Mutational analysis of a nanobody designed against a phage ABA sandwich domain-containing protein

Target, phage ABA sandwich domain-containing protein (possibly a single domain of it): MTDSEMLELAAKAAGYDVRWHEQWACYVHVAPHNTDNPPSLAGQRQVWVPLTDDGDALRLAVKLGIRFQYDRNAPPELGLPRECATALINGRWYAKAPAHGGPEAATRRVIVRAAAELGKADQCR

Starting nanobody (VHH): QLQLVESGGGLVQAGGSMRLSCAASRNIYDDILGWHRQAPGKQRELVAKIYYDGPPYADSVKGRFTISRDNTKNTVYLQMNSLKVEDTAVYYCAALDAYYVREYWGQGTQVTVSS

This is the structural model for those sequences.
């Protein structure tokens, strides 16, 4: 699954309507912000980059009820790396060892992966 | 509201190195930062970005160019190594306001790579 496929499925699972911004190679929410009566800035980001932004990832996890953790000393009996991120949704879990970008990037990635697998299940309906 | 000023461009021999700098008129913590370039007769293309999903570098510059930032100076850098004639272009510093998808562009700096 490419990152683009994963992000589109994750957006679908969250009920987000997103489009690709060609010049900046990222997704943005389609509905533009109305500036006449702006609500708080924290909830109004139009750019959507949950693989690189902690806030976008956290909001995605909260919206979908994705449980996640980062283990610095995962039990060896689970066959997991000693350090890894895990995410759990619907009795399935996903794990990623830190690599590029370190622990936060691994955590964002398992959150988005879990969201994408939810969106993948919705495609068959 | 945001001004971006590039510096560091000029003439360089193929195989050489050059560092571009971009000074911002305010802090850019929440902006997505990038370098774009436009070669003669071509469309402007993204060269490198910080805090985007997907690859941070264009395929043609991977392993040769490095983007970085210094938030204490509100400055973005592009280190360009192993320069090729096809890297000849006007290089633009740019920022994308994540809240309104508003773009801010510098004036551009010419980079010319001679063989």
């Amino acid at each position: 699954m490419t990152d683009s496929e994963m992000l589109e499925l994750a957006a679908k699972a969250a009920g987000y309507d997103v489009r690709w911004h060609e010049q900046w190679a990222c997704y943005v929410h389609v509905a533009p912000h109305n500036t006449d009566n702006p609500p708080s800035l924290a909830g109004q980001r139009q750019v959507w980059v949950p693989l690189t932004d902690d806030g976008d990832a956290l909001r995605l996890a909260v919206k979908l009820g994705i449980r996640f953790q980062y283990d610095r000393n995962a039990p060896p009996e689970l066959g997991l790396p000693r350090e890894c991120a895990t995410a759990l949704i619907n009795g399935r879990w996903y794990a990623k060892a830190p690599a590029h970008g370190g622990p936060e990037a691994a955590t964002r990635r398992v959150i988005v992966r879990a969201a994408a697998e939810l969106g993948k299940a919705d495609q068959c309906r | 509201q945001l001004q971006l000023v590039e510096s560091g461009g000029g003439l360089v021999q193929a195989g050489g190195s050059m560092r571009l700098s971009c000074a911002a008129s305010r802090n850019i913590y929440d902006d997505i930062l990038g370098w774009h370039r436009q070669a003669p007769g071509k469309q402007r293309e993204l060269v490198a970005k910080i805090y985007y999903d997907g690859p941070p570098y264009a395929d043609s510059v991977k392993g040769r160019f490095t983007i970085s930032r210094d938030n204490t100076k509100n400055t973005v850098y592009l280190q360009m190594n192993s320069l090729k004639v096809e890297d000849t272009a006007v290089y633009y510093c740019a920022a994308l306001d994540a809240y309104y998808v508003r773009e801010y562009w510098g004036q551009g700096t010419q980079v010319t790579v001679s063989s």

Residues are numbered sequentially along each chain, without an antibody numbering scheme. The modelled site centres on two target segments, Q23 to A25 and Q44 to V47. Target W24 is surrounded by binder I32 in CDR1, H36 and L46 in the framework, and A94, L96 and E103 in CDR3, with E103 also forming a hydrogen bond to it. Target Q23 hydrogen-bonds to binder H36 and rests against framework W105, while K49 in CDR2 bonds to the neighbouring target backbone. Binder A98 and Y99, in CDR3, lie along the second segment.

Each mutant is built from and compared with the template, the best design so far, which is initially the starting nanobody. All structures and binding effects described here are computed, and would have to be confirmed by experiment.

1. K49Y+Y52I, in CDR2, is predicted to be severely damaging. In the template, binder K49 hydrogen-bonds to the backbone of target W24 and A25, whereas binder Y52 only grazes target T52. The mutant cannot be placed reliably on the target. Losing a lysine amine suited to backbone carbonyls is a plausible cause, although the two mutations are not separated.

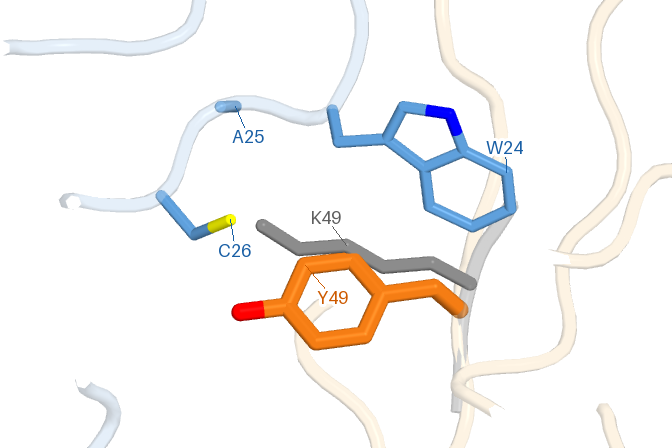
Binder K49Y beside target W24, A25 and C26, with the old side chain in gray, the new one in orange and target residues in blue. These views use one predicted model apiece and draw its polar contacts as dashes; only those that persist from model to model count as bonds in the text.

2. D53F+A95F+A98Y ranks far lower than the template. Binder D53 (CDR2) and A95 (CDR3) originally make marginal contact with target T52 and W24, respectively, while binder A98 pairs its backbone with target Q46 and V47 and packs against V47. No dependable binding mode emerges for the mutant. Three added aromatic rings may be more than this arrangement can accommodate.

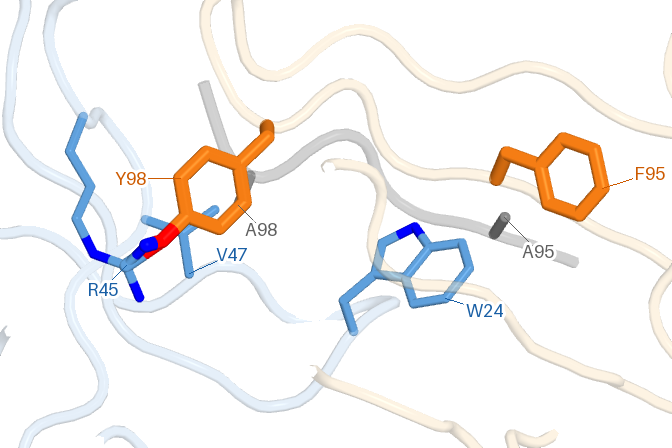
Binder A98Y and A95F with target W24, R45 and V47.

3. With A98E+Y100L, predicted binding is much weaker. These CDR3 mutations put a charge where alanine meets the hydrophobic target V47 and remove the ring that lies against target H33. Either could be unfavourable, but the mutant complex is too uncertain to show new contacts.

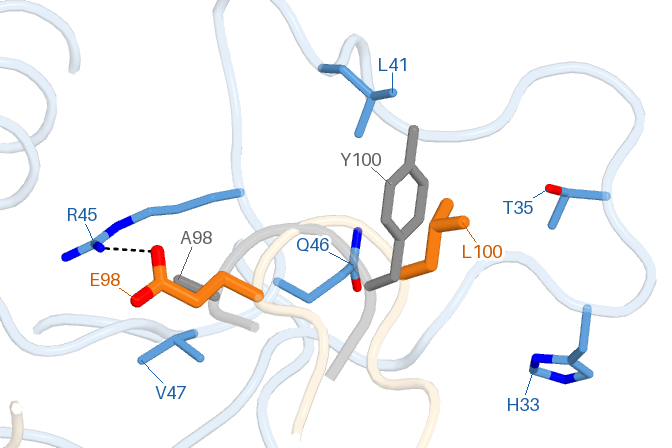
Binder A98E and Y100L with target H33, T35, L41, R45, Q46 and V47.

4. I32Q greatly underperforms in silico. The CDR1 isoleucine touches both target W24 and V47, bridging the two segments of the site, and with glutamine the nanobody has no well-defined position. A polar amide is probably a poor substitute for a branched hydrocarbon between these largely nonpolar side chains.

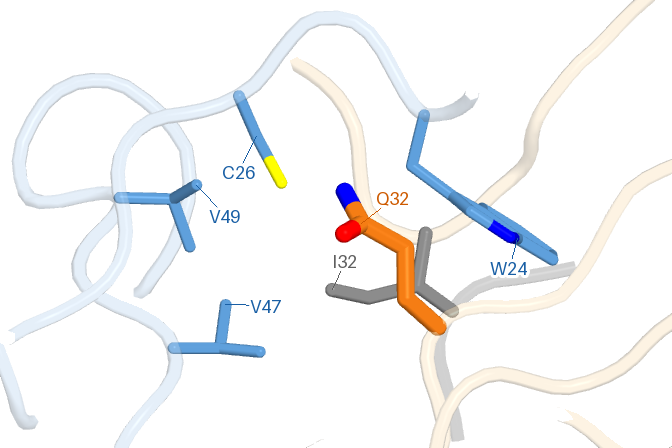
Binder I32Q with target W24, C26, V47 and V49.

5. L96Y+E103Q is predicted to be highly damaging. In the template CDR3, L96 packs against target W24 and V47, and E103 both contacts and hydrogen-bonds to W24. The mutant yields no trustworthy complex. Tyrosine may crowd the leucine's space, and glutamine removes a negative charge, but their contributions cannot be distinguished.

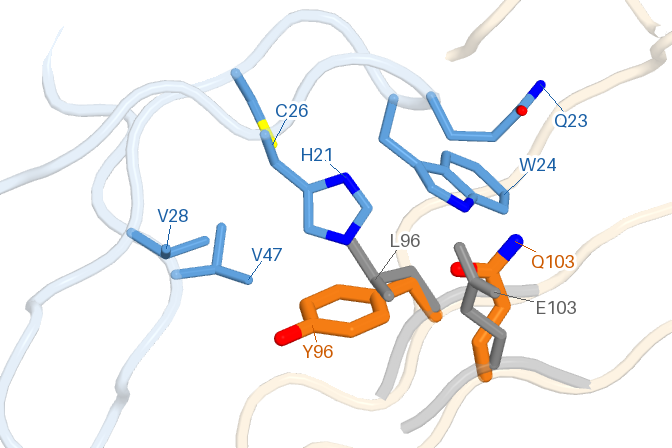
Binder L96Y and E103Q, overlaid on the template pose, with target H21, Q23, W24, C26, V28 and V47.

6. Predicted binding is far weaker for Y99S. The CDR3 tyrosine spreads across target L41, Q44 and R45, whereas the serine mutant has no credible placement. Serine retains a hydroxyl but lacks the ring and its reach, suggesting that this target loop needs a broad packing surface.

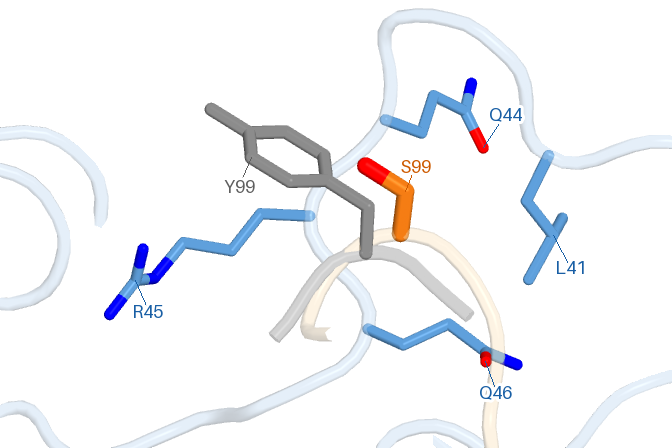
Binder Y99S with target L41, Q44, R45 and Q46.

7. V101G is predicted to be advantageous and becomes the template. The CDR3 valine packs against target V28 and Q46, while glycine keeps only a faint contact with Q46. Nearby, binder E103 gains a hydrogen bond to target H21 and stops packing against W24. Reduced packing does not itself explain the improvement; glycine may let the loop adopt a less strained conformation.

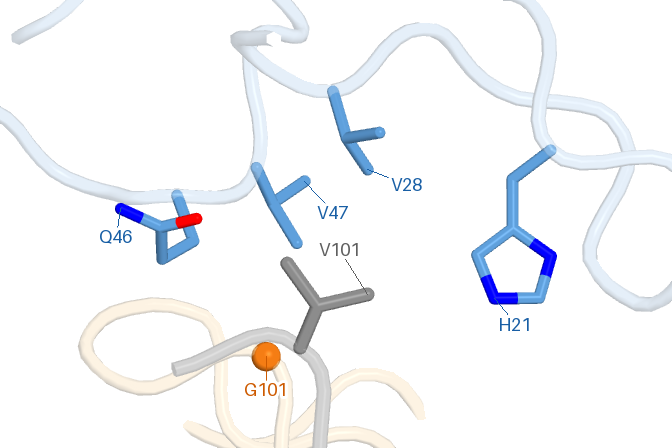
Binder V101G with target H21, V28, Q46 and V47.

8. I28V+Y29E+G54N outperforms the template in silico, and all three mutations are carried forward. Binder positions 28 and 29, in CDR1, have no persistent target contact before or after. In CDR2, N54 brushes target G101, where the original glycine has no steady partner, and binder E103 recovers its packing against target W24. These small contact changes do not identify which mutation helps.

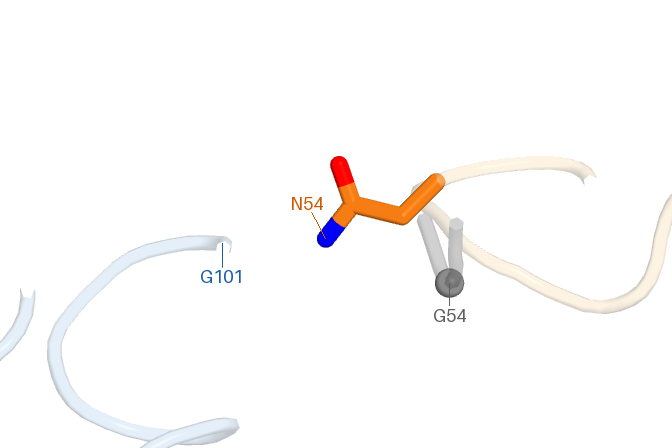
Binder G54N with target G101.

9. A98D ranks far below the template. Alanine sits against target V47 where CDR3 pairs with the target backbone, and the aspartate mutant cannot be modelled convincingly on the site. Burying a carboxylate there would probably cost hydration and disturb the pairing. This isolates a sensitivity at binder position 98 that is also consistent with the larger side chains in mutants 2 and 3.

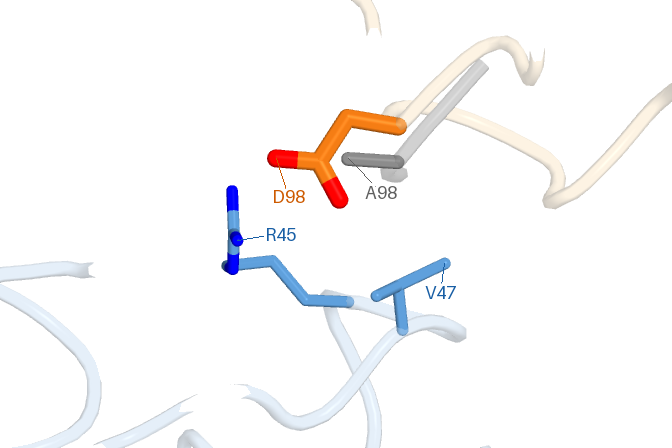
Binder A98D, overlaid on the template pose, with target R45 and V47.

10. For A95Y+Y99V+G101R, predicted binding is much weaker. Template Y99 lies against target R45 and shares a backbone hydrogen bond with Q46, while binder A95 and G101 lightly touch target W24 and Q46, respectively. The mutant's contacts cannot be assigned. Loss of the tyrosine ring echoes mutant 6, though added bulk at the two small CDR3 positions may also contribute.

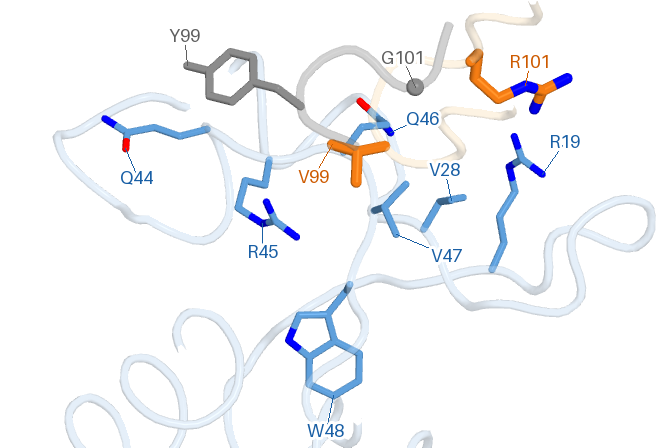
Binder Y99V and G101R, overlaid on the template pose, with target R19, V28 and Q44 to W48.

11. L33S+K49R+L96S is predicted to be strongly damaging. Binder L33, in CDR1, only skims target W24, but K49 bonds to the backbone of target W24 and A25, and L96 covers W24 and V47. No reliable arrangement replaces these contacts. Serine would offer little hydrophobic surface, and arginine keeps the charge with a different bonding geometry, but no single mutation can be blamed.

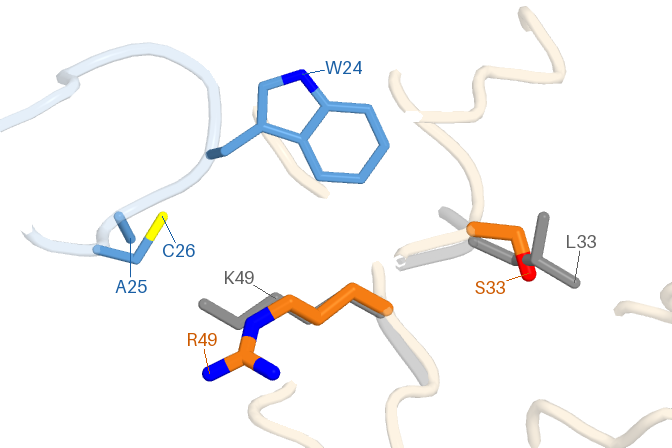
Binder K49R and L33S, overlaid on the template pose, with target W24, A25 and C26.

12. G34M underperforms by a wide margin in silico. This CDR1 glycine makes only slight contact with target W24, yet methionine leaves the binding mode unresolved. The absence of a side chain may provide room that the target tryptophan or the surrounding binder residues need.

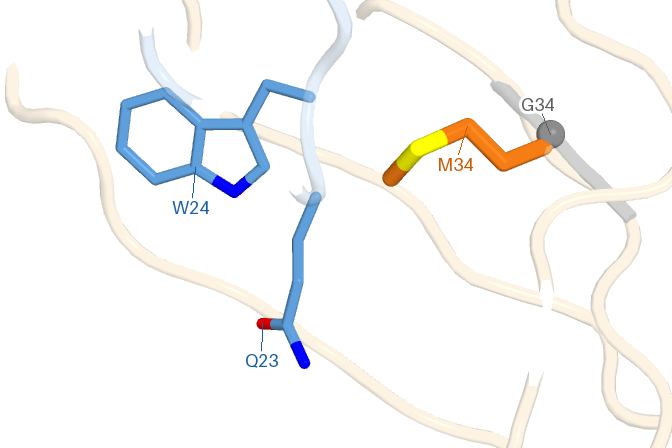
Binder G34M with target Q23 and W24.

13. L96V+Y99A+G101A ranks much lower than the template. The mutations shorten the leucine facing target W24 and V47, remove the ring lying against target R45, and add a methyl group near target Q46. The resulting complex is poorly defined. Reduced CDR3 packing is a likely explanation, although this mutant alone cannot apportion the loss.

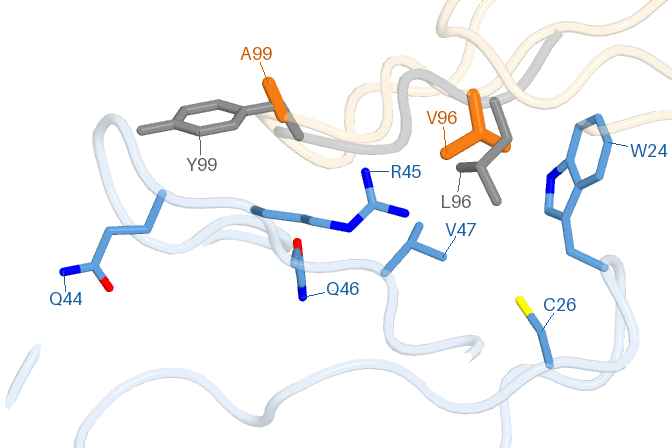
Binder Y99A and L96V with target W24, C26 and Q44 to V47.

14. Y52D gives weaker predicted binding. The CDR2 tyrosine marginally contacts target T52 and D53, and the aspartate packs more definitely against T52. Closer contact thus brings no net benefit, possibly because the new carboxylate is repelled by target D53.

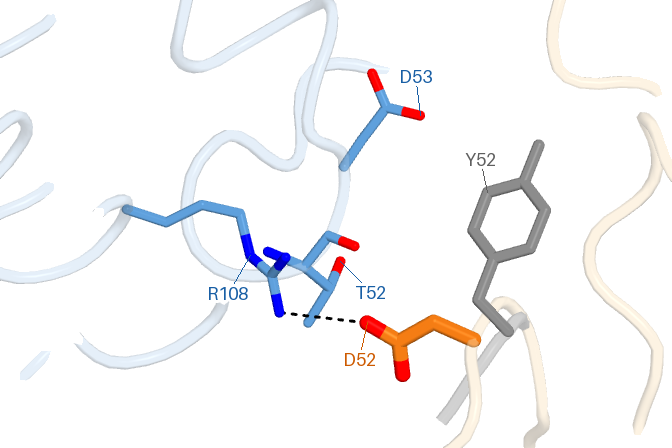
Binder Y52D with target T52, D53 and R108.

15. Y51H+E103D gives stronger predicted binding and becomes the template. In CDR2, Y51 hydrogen-bonds to target R45 and D53 and packs against V49 and D53; histidine instead bonds to target T52 and packs against T52 and D53. In CDR3, the shorter acid exchanges a hydrogen bond to target H21 for one to W24, while still packing against W24. Either residue may fit its polar partner better, but the gain can be credited only to the pair.

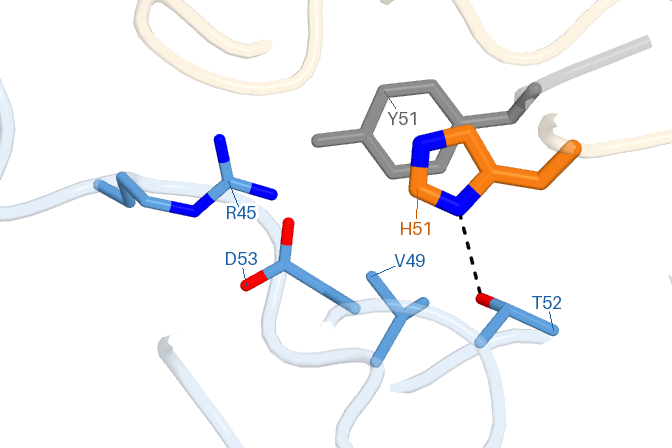
Binder Y51H with target R45, V49, T52 and D53.

16. R102P is predicted to be very damaging. Neither residue at this CDR3 position contacts the target consistently, but the interface shifts. Binder H36 loses its hydrogen bond to target Q23, and binder Y99 loses its packing against target S40 and its backbone bond to Q46. New contacts fail to compensate: binder I32 meets target V47, the binder D97 backbone bonds to target Q46, and binder Y100 bonds to the target H29 backbone. Proline probably acts indirectly by constraining the loop.

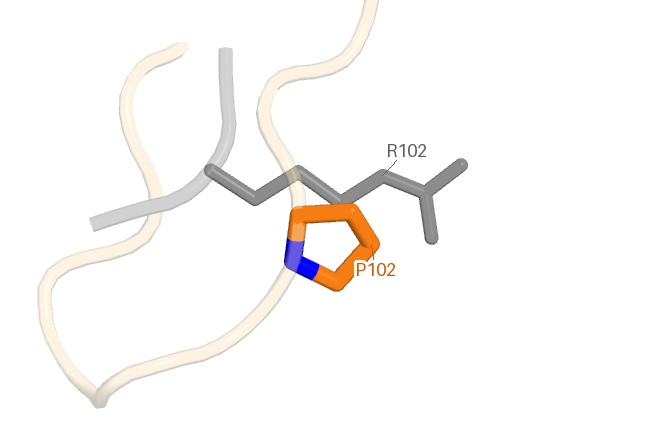
Binder R102P, with no target residue near enough to be drawn.

17. D97G ranks far lower than the template. The CDR3 aspartate scarcely contacts target V47, and glycine gains a hydrogen bond from its backbone to target Q46. However, binder H36 again loses its bond to target Q23, and binder Y99 no longer packs against target S40 and G43. Aspartate may help maintain a loop shape that the more flexible glycine does not.

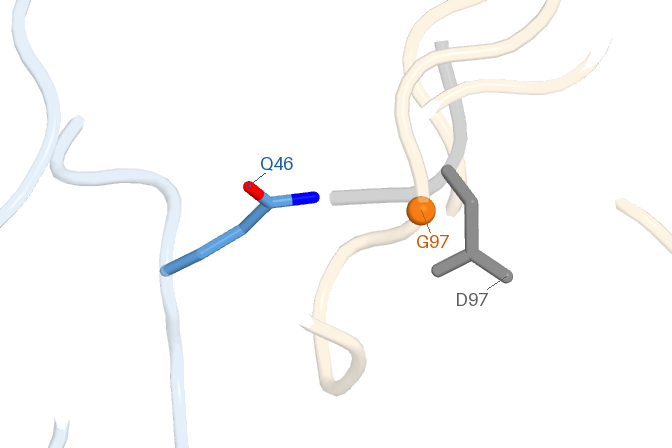
Binder D97G with target Q46.

18. L96V alone sharply underperforms in silico. Leucine contacts both target W24 and V47, whereas the valine mutant has no reliable bound position. Valine is hydrophobic too, but shorter and branched nearer the backbone, so reach and shape appear to matter. This fits the losses in the combined mutants carrying tyrosine, serine or valine here.

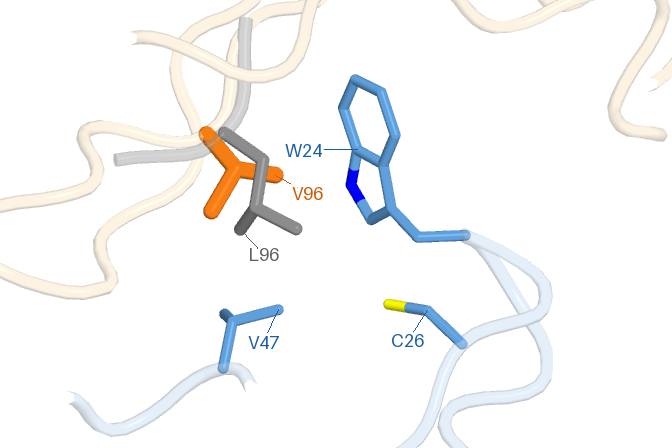
Binder L96V, overlaid on the template pose, with target W24, C26 and V47.

The best design overall is mutant 15, which carries I28V+Y29E+Y51H+G54N+V101G+E103D. Its predicted binding is far stronger than that of the starting nanobody, and its interface is modelled with moderate confidence.

Final nanobody: QLQLVESGGGLVQAGGSMRLSCAASRNVEDDILGWHRQAPGKQRELVAKIHYDNPPYADSVKGRFTISRDNTKNTVYLQMNSLKVEDTAVYYCAALDAYYGRDYWGQGTQVTVSS

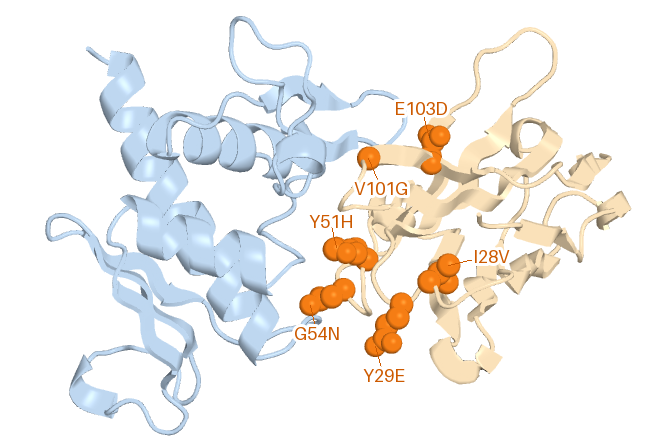
The whole final complex, with the target in pale blue, the binder in pale orange and side chains that differ from the start as orange spheres.

For this target, the predictions favour a closely fitted, largely hydrophobic enclosure for W24, formed by binder I32, H36, L46, A94 and L96. Single mutants support a nonpolar side chain at 32, the reach of leucine at 96 and glycine at 34. Hydrogen bonds border this enclosure, from binder H36 to target Q23, binder K49 to the backbone of target W24 and A25, and binder D103 to target W24. Along the target loop around Q46 and V47, they favour backbone pairing with CDR3, with a small nonpolar residue at binder position 98 and a large aromatic one at 99.

Glycine is preferred to valine at binder position 101. Binder H51, facing target T52 and D53, is supported only together with D103, and V28, E29 and N54 only as a group. The predictions argue against polarity at binder position 32, bulk at 34, an acid at 52 or 98, and smaller side chains at 96 or 99. They also disfavour glycine at 97 and proline at 102, where residues with little direct target contact appear to hold CDR3 in shape.